Interviewer: The target is a beta-lactamase-inhibitor-like, PepSY-like domain-containing protein from Cytophagales.

Target sequence: MKKVVAILSLVLFAGAMQTSYASNSVIATEIQNDELVKITIDELPAPVKETLATPAYQNWSIEEAFYNKTKDHYELSVKNGAESKTLKFGKDGKEIK

Starting nanobody, numbered sequentially: DVQLQESGGGLVQAGGSLRLSCAASGSNLGKTMVGWWRQAPGKEREFVARIVGGVGPNLADSVKGRFTISIDSAENTLALQMNRLKPEDTAVYYCFASYGGEYWGQGTQVTVSS

Designer: All structures and binding changes here are computed predictions, not measurements.

Interviewer: True or false: with T32I, the nanobody is predicted to bind less well than the starting design.

Designer: False; it does about as well. Thr32 in CDR1 only grazes the target's Ile41, and isoleucine does the same, so the extra hydrophobic bulk seems to go unused. The starting design stays.

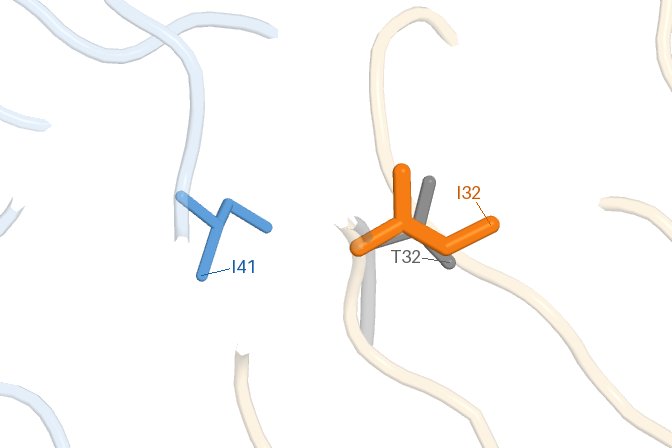
T32I beside target Ile41, with the old side chain gray, the new one orange and target residues blue. Only one of the repeated predictions is pictured each time, with dashes for its possible hydrogen bonds; only those that persist from model to model count as bonds in the text.

Interviewer: Summarise the predicted consequence of K31H+N58Q+E102R.

Designer: Reduced binding. Lys31 in CDR1 pairs backbone to backbone with target Ile41, Asn58 in CDR2 hydrogen-bonds to the backbone of target Ala53, and Glu102 in CDR3 bonds to target Ser61. The variant has no reliable pose, so no single substitution can be blamed.

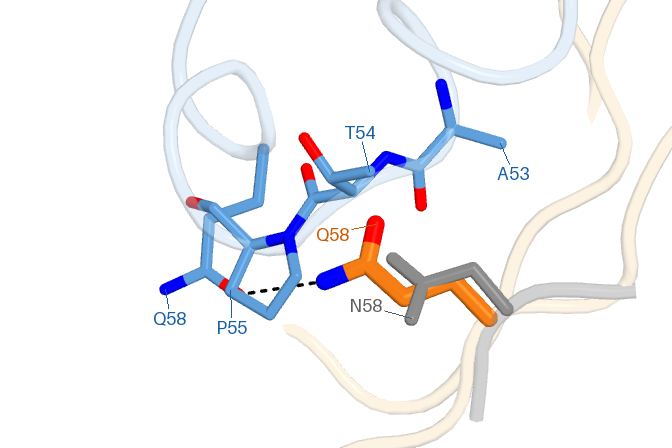
N58Q with target Ala53, Thr54, Pro55 and Gln58.

Interviewer: What does G53F do to the modelled strength of the complex?

Designer: It weakens it. The backbone of Gly53 in CDR2 hydrogen-bonds to target Lys49. With phenylalanine the nanobody cannot be placed confidently, perhaps because a side chain crowds that close approach.

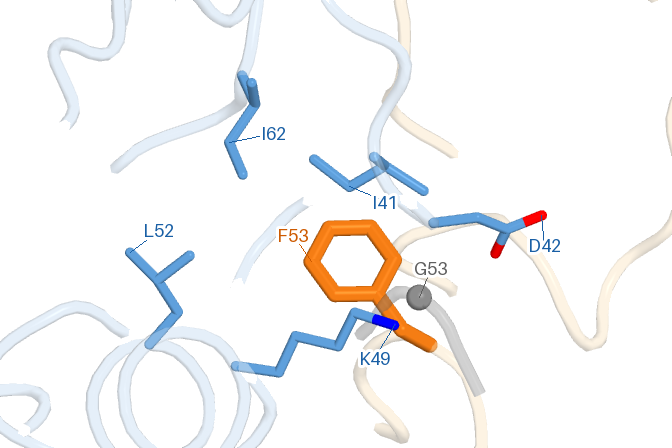
G53F among target Ile41, Asp42, Lys49, Leu52 and Ile62.

Interviewer: What's the predicted verdict on V52T+G100I?

Designer: Unfavorable: much weaker binding, with an uncertain pose. Val52 in CDR2 rests against target Lys49, Leu52 and Ala53, while Gly100 in CDR3 pairs with the backbone of target Glu63. Threonine adds polarity to a largely hydrophobic contact and isoleucine restricts a flexible backbone; either might be responsible.

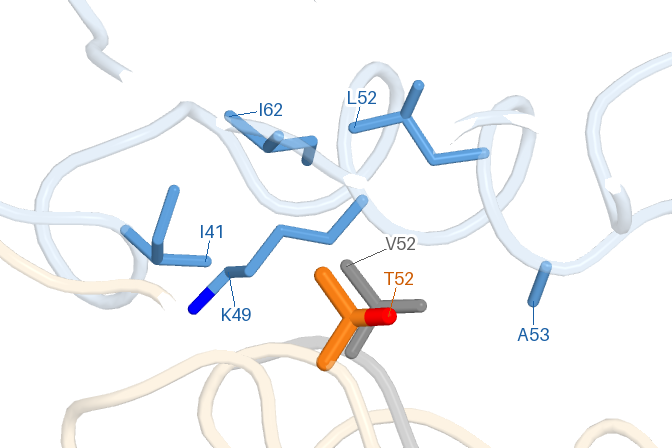
V52T near target Lys49, Leu52 and Ala53.

Interviewer: True or false: G53H is expected to bind less well than the best design so far.

Designer: True, far less well, and no dependable pose emerges. A more polar ring also fails to replace the glycine that bonds to target Lys49, suggesting a problem of space or backbone shape.

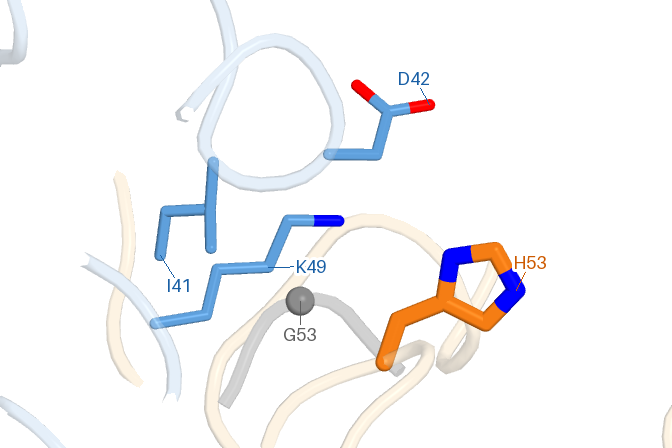
G53H with target Ile41, Asp42 and Lys49.

Interviewer: Summarise the computed effect of Y99D.

Designer: Reduced binding. Tyr99 in CDR3 lies against target Thr40, Ile41, Glu63 and Glu64, and hydrogen-bonds to the backbones of Ile39 and Ile62. Aspartate merely brushes Ile62 and Glu63, and the nanobody's Arg50 loses its bond to target Thr54. A negative charge probably sits poorly near those glutamates.

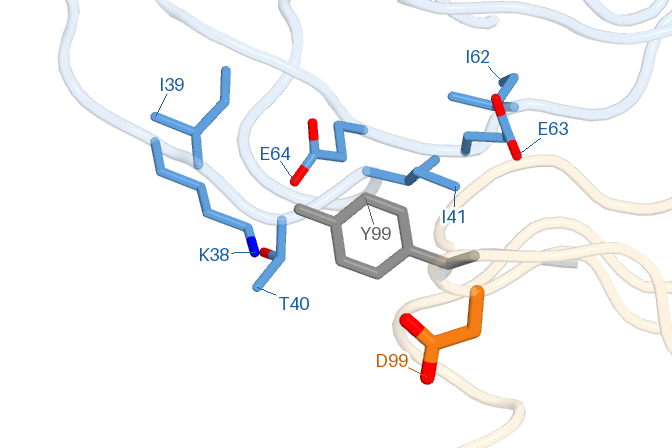
Y99D beside the target's Lys38 to Ile41 and Ile62 to Glu64.

Interviewer: What does V55S+N58Q do to the complex's predicted strength?

Designer: It strengthens it, making this the best design so far. In CDR2, Ser55 gives up most of valine's contact with target Lys49 and Glu50. The nanobody's Gln58 still rests on target Ala53, but its longer amide now hydrogen-bonds to the target's own Gln58. Elsewhere, Lys31 gains contact with target Thr40, and Tyr99 with target Ala65. The new bond may help, though neither substitution is tested alone.

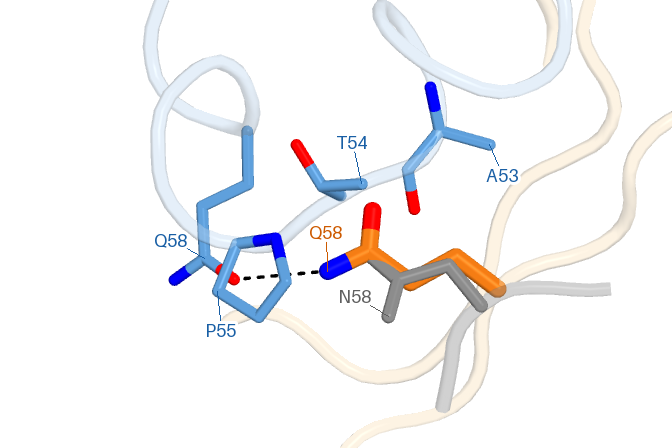
N58Q facing target Ala53, Thr54, Pro55 and Gln58.

Interviewer: What's the modelled verdict on G53S+S98T?

Designer: Much weaker binding, without a trustworthy pose. Ser98 in CDR3 fits against target Ser61 and bonds to the backbone of Ile62. Threonine's extra methyl might disturb that, but the loss of Gly53, now lightly touching target Ile41, Asp42 and Lys49, could suffice.

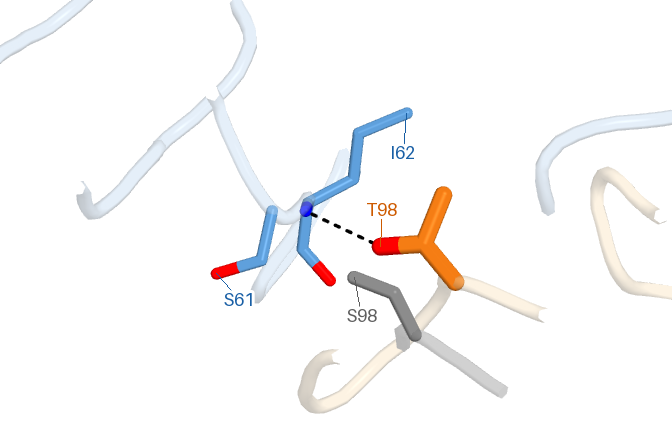
S98T beside target Ser61 and Ile62.

Interviewer: True or false: V52I+Q58D+E102D lowers predicted binding.

Designer: True, sharply. Ile52 loses valine's contact with target Lys49, while Asp58 keeps the bond to target Gln58. Asp102 bonds to target Ser61 but brings its negative charge close to Glu63. Arg50 also loses its bonds to the backbones of target Thr54 and Tyr57. Those losses and the repulsion plausibly outweigh some added packing elsewhere.

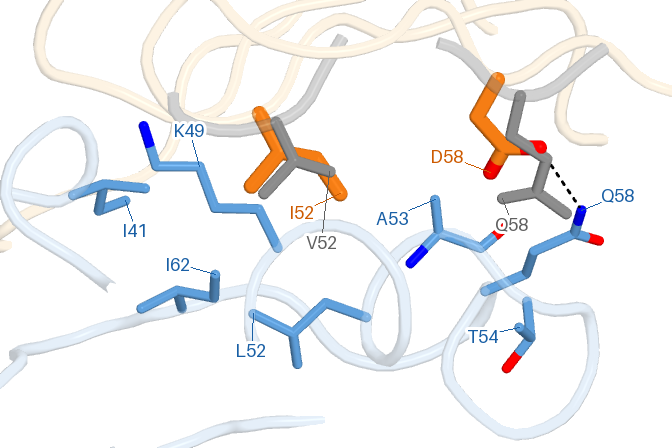
V52I and Q58D near target Lys49, Leu52, Ala53, Thr54 and Gln58.

Interviewer: Summarise the expected consequence of K31R+S55D+Y99H.

Designer: Greatly reduced binding. In the best design so far, Lys31 forms a salt bridge with target Asp42, Ser55 skims target Lys49, and Tyr99 makes its broad contact. Arginine preserves the positive charge, yet the variant's placement is too uncertain to reveal the cause.

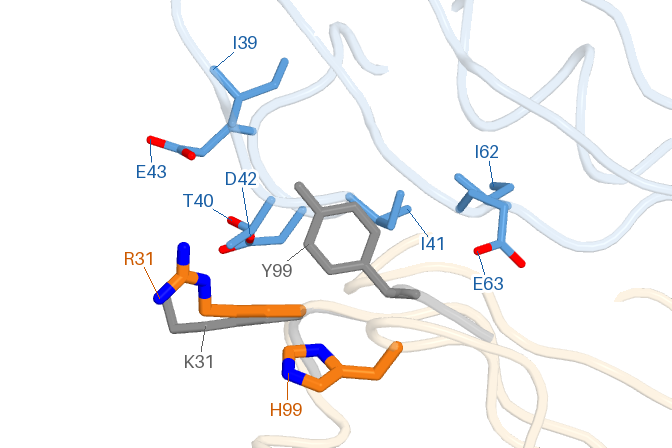
Y99H and K31R, laid onto the earlier design's pose, near target Ile39 to Glu43, Ile62 and Glu63.

Interviewer: What does G30N+G53F do to the computed strength of the complex?

Designer: It weakens it greatly, leaving no credible pose. Gly30 in CDR1 has only a glancing contact with target Asp42. G53F is the likelier cause, since it is already unfavorable alone.

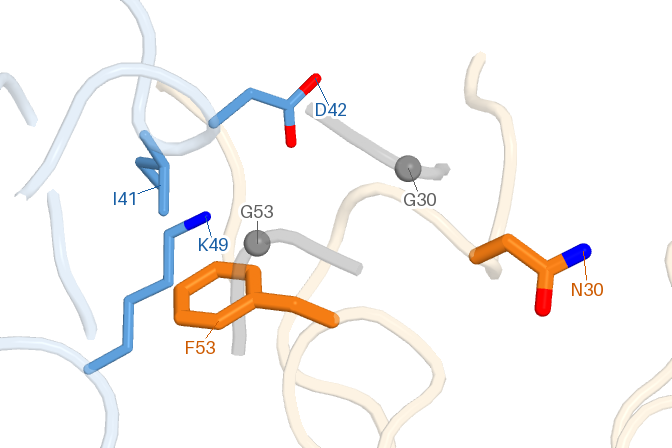
G53F and G30N with target Ile41, Asp42 and Lys49.

Interviewer: What's the predicted verdict on G30N+G56A+Y99G?

Designer: Favorable: stronger binding, and this becomes the best design so far. Asn30 remains marginal beside target Asp42. In CDR2, Gly56 only brushed target Ala53, whereas alanine's methyl settles against target Lys49 and Glu50. Gly99 sheds the tyrosine's contacts but keeps the backbone pairing with target Ile62, while Arg50 loses its bond to target Thr54.

The gain cannot be assigned to one substitution, but the ring is dispensable in this combination. Asp99 lost the backbone pairing, so that may matter more.

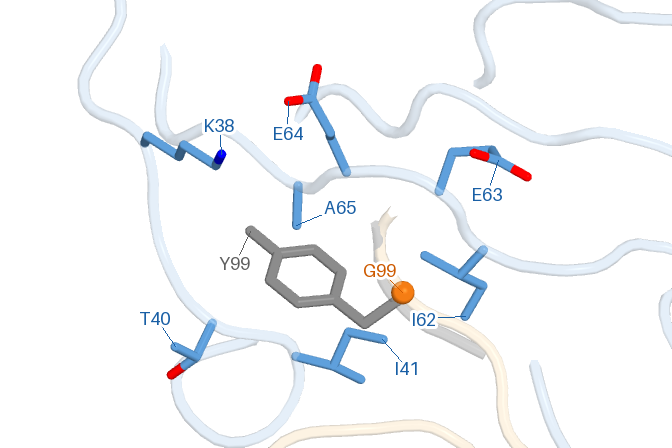
Y99G near target Thr40, Ile41 and Ile62 to Ala65.

Interviewer: True or false: V52L+S98H is predicted to bind less well than that design.

Designer: True, by a wide margin, and its pose is unresolved. Both substitutions enlarge residues in close contact: Val52 against target Lys49, Leu52 and Ala53, and Ser98 against target Ser61 and Ile62. Crowding at either site is plausible.

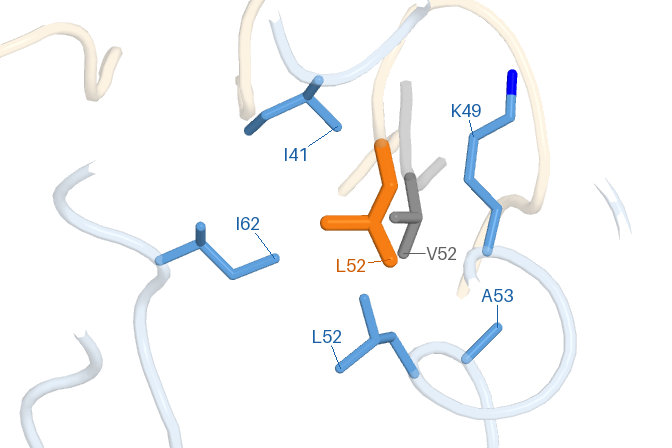
V52L among target Ile41, Lys49, Leu52, Ala53 and Ile62.

Interviewer: Summarise the modelled effect of P57I.

Designer: Enhanced binding, so it is carried forward. Both proline and isoleucine at this CDR2 position hardly reach target Ala53, so direct contact does not explain it. Arg50 regains its bond to the backbone of target Thr54 and loses the one to target Gln58, hinting at a small loop adjustment.

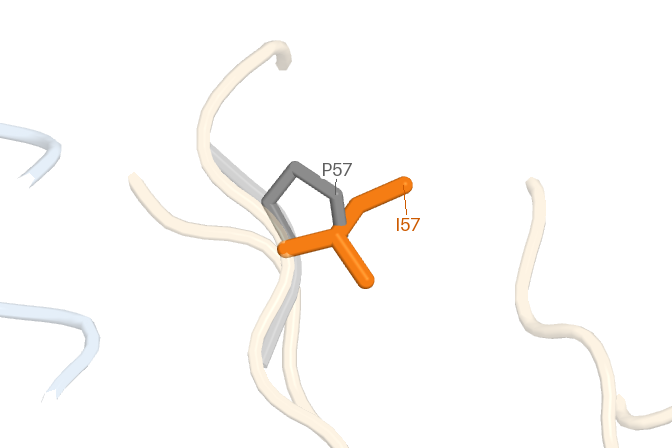
P57I, with no target residue close enough to be drawn.

Interviewer: What does N30H+R50H+G100Y do to predicted binding?

Designer: Nothing notable, and it is not kept. His30 stays peripheral. Arg50 in CDR2 bonds to the backbones of target Leu52, Thr54 and Tyr57, and the shorter histidine loses those bonds. Tyr100 and its neighbor Gly101 both lose their bonds to target Glu63. In return, the nanobody's Gln58 bonds to target Thr54 and Ser98 packs against target Ile62. That may compensate, but the contacts do not fully explain the tie.

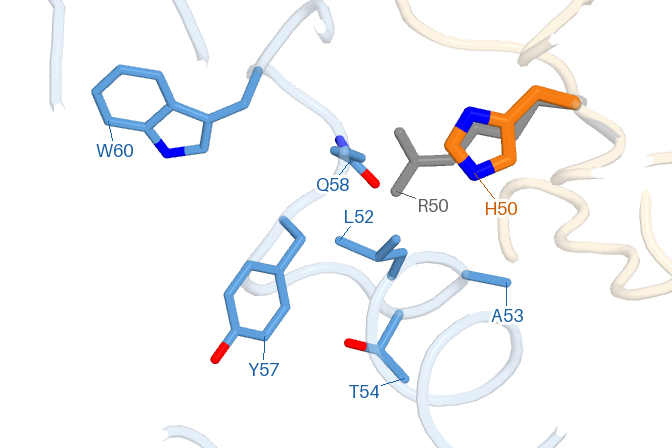
R50H with target Leu52, Ala53, Thr54, Tyr57, Gln58 and Trp60.

Interviewer: What's the computed verdict on S55F+I57G?

Designer: Unfavorable: weaker binding. Ser55 by now hydrogen-bonds to target Lys49, and phenylalanine trades that bond for packing against target Ala46, Lys49 and Glu50. Gly57 remains as distant from target Ala53 as isoleucine was. The lost bond or a looser loop could account for the drop.

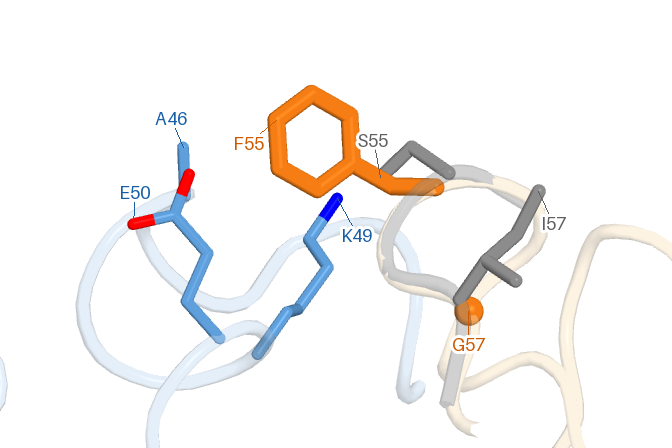
S55F and I57G with target Ala46, Lys49 and Glu50.

Interviewer: True or false: G53K lowers expected binding.

Designer: True, greatly, with no convincing pose. Lysine might seem suited to nearby target Asp42, but it replaces the glycine whose backbone bonds to target Lys49. As with the other replacements here, having a side chain at all may be the difficulty.

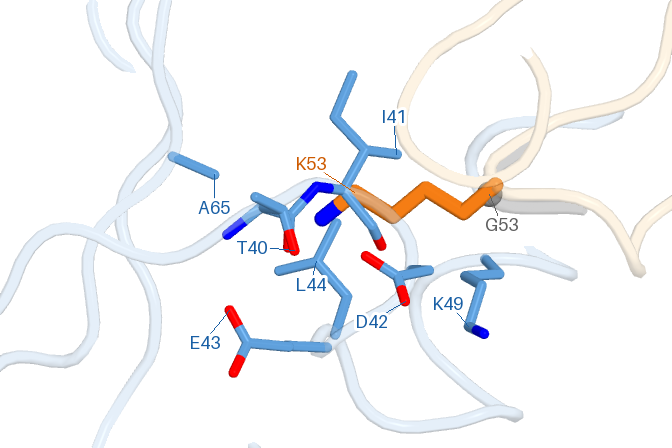
G53K, laid onto the earlier design's pose, near target Ile41, Asp42, Glu43 and Lys49.

Interviewer: Summarise the predicted consequence of K31F+Q58S.

Designer: Greatly reduced binding, and the pose is unreliable. Phenylalanine removes Lys31's positive charge beside target Asp42. Serine is probably too short to reproduce glutamine's contacts with target Ala53, Thr54 and Gln58. Their separate effects are unknown.

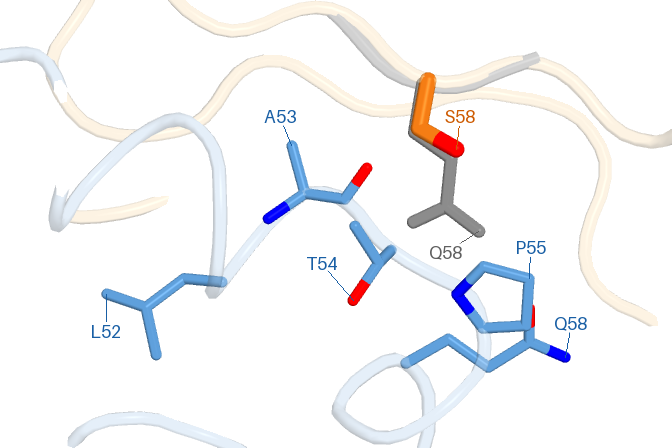
Q58S, laid onto the earlier design's pose, near target Leu52 to Pro55 and Gln58.

Interviewer: Which design is best overall?

Designer: The one carrying G30N+V55S+G56A+P57I+N58Q+Y99G. It has a confident modelled interface and is predicted to bind far better than the start.

Final sequence: DVQLQESGGGLVQAGGSLRLSCAASGSNLNKTMVGWWRQAPGKEREFVARIVGGSAIQLADSVKGRFTISIDSAENTLALQMNRLKPEDTAVYYCFASGGGEYWGQGTQVTVSS

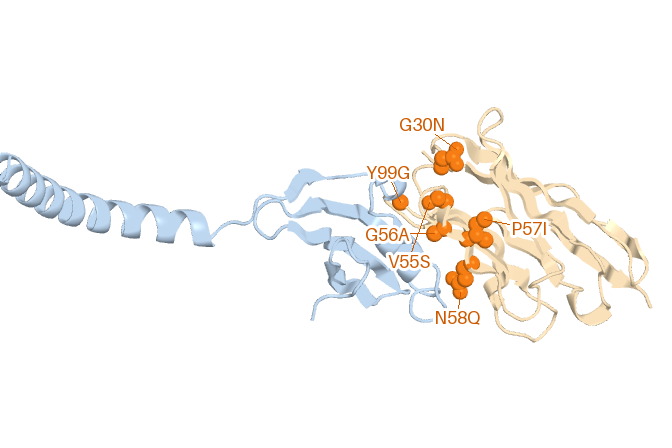
The final complex, with the target pale blue, the nanobody pale orange and side chains that differ from the start as orange spheres.

Interviewer: What does this target want from a binder?

Designer: The predictions favor a close fit built on small residues and backbone hydrogen bonds. Against the target's helix around Lys49 and the following loop, they favor Gly53 most clearly, with compact, hydrophobic Val52, a small hydroxyl at Ser55, a methyl at Ala56 and a long amide at Gln58. Isoleucine beats proline at position 57, apparently indirectly. Arg50 bonds to the target's backbone here, though one combination replaces it without a predicted loss.

Along the target's strand from Ser61 to Glu63, they favor Ser98 and glycines at 99 to 101, which bond to Ile62 and Glu63. Lys31 sits beside target Asp42, while the nanobody's Met33 and Phe47, never varied, provide further packing.

They disfavor replacing Gly53 and bringing acidic side chains close to target Glu63. Variants changing Lys31, Val52 or Ser98 also all fare worse, but only ever in combinations, so the case for keeping each is less certain.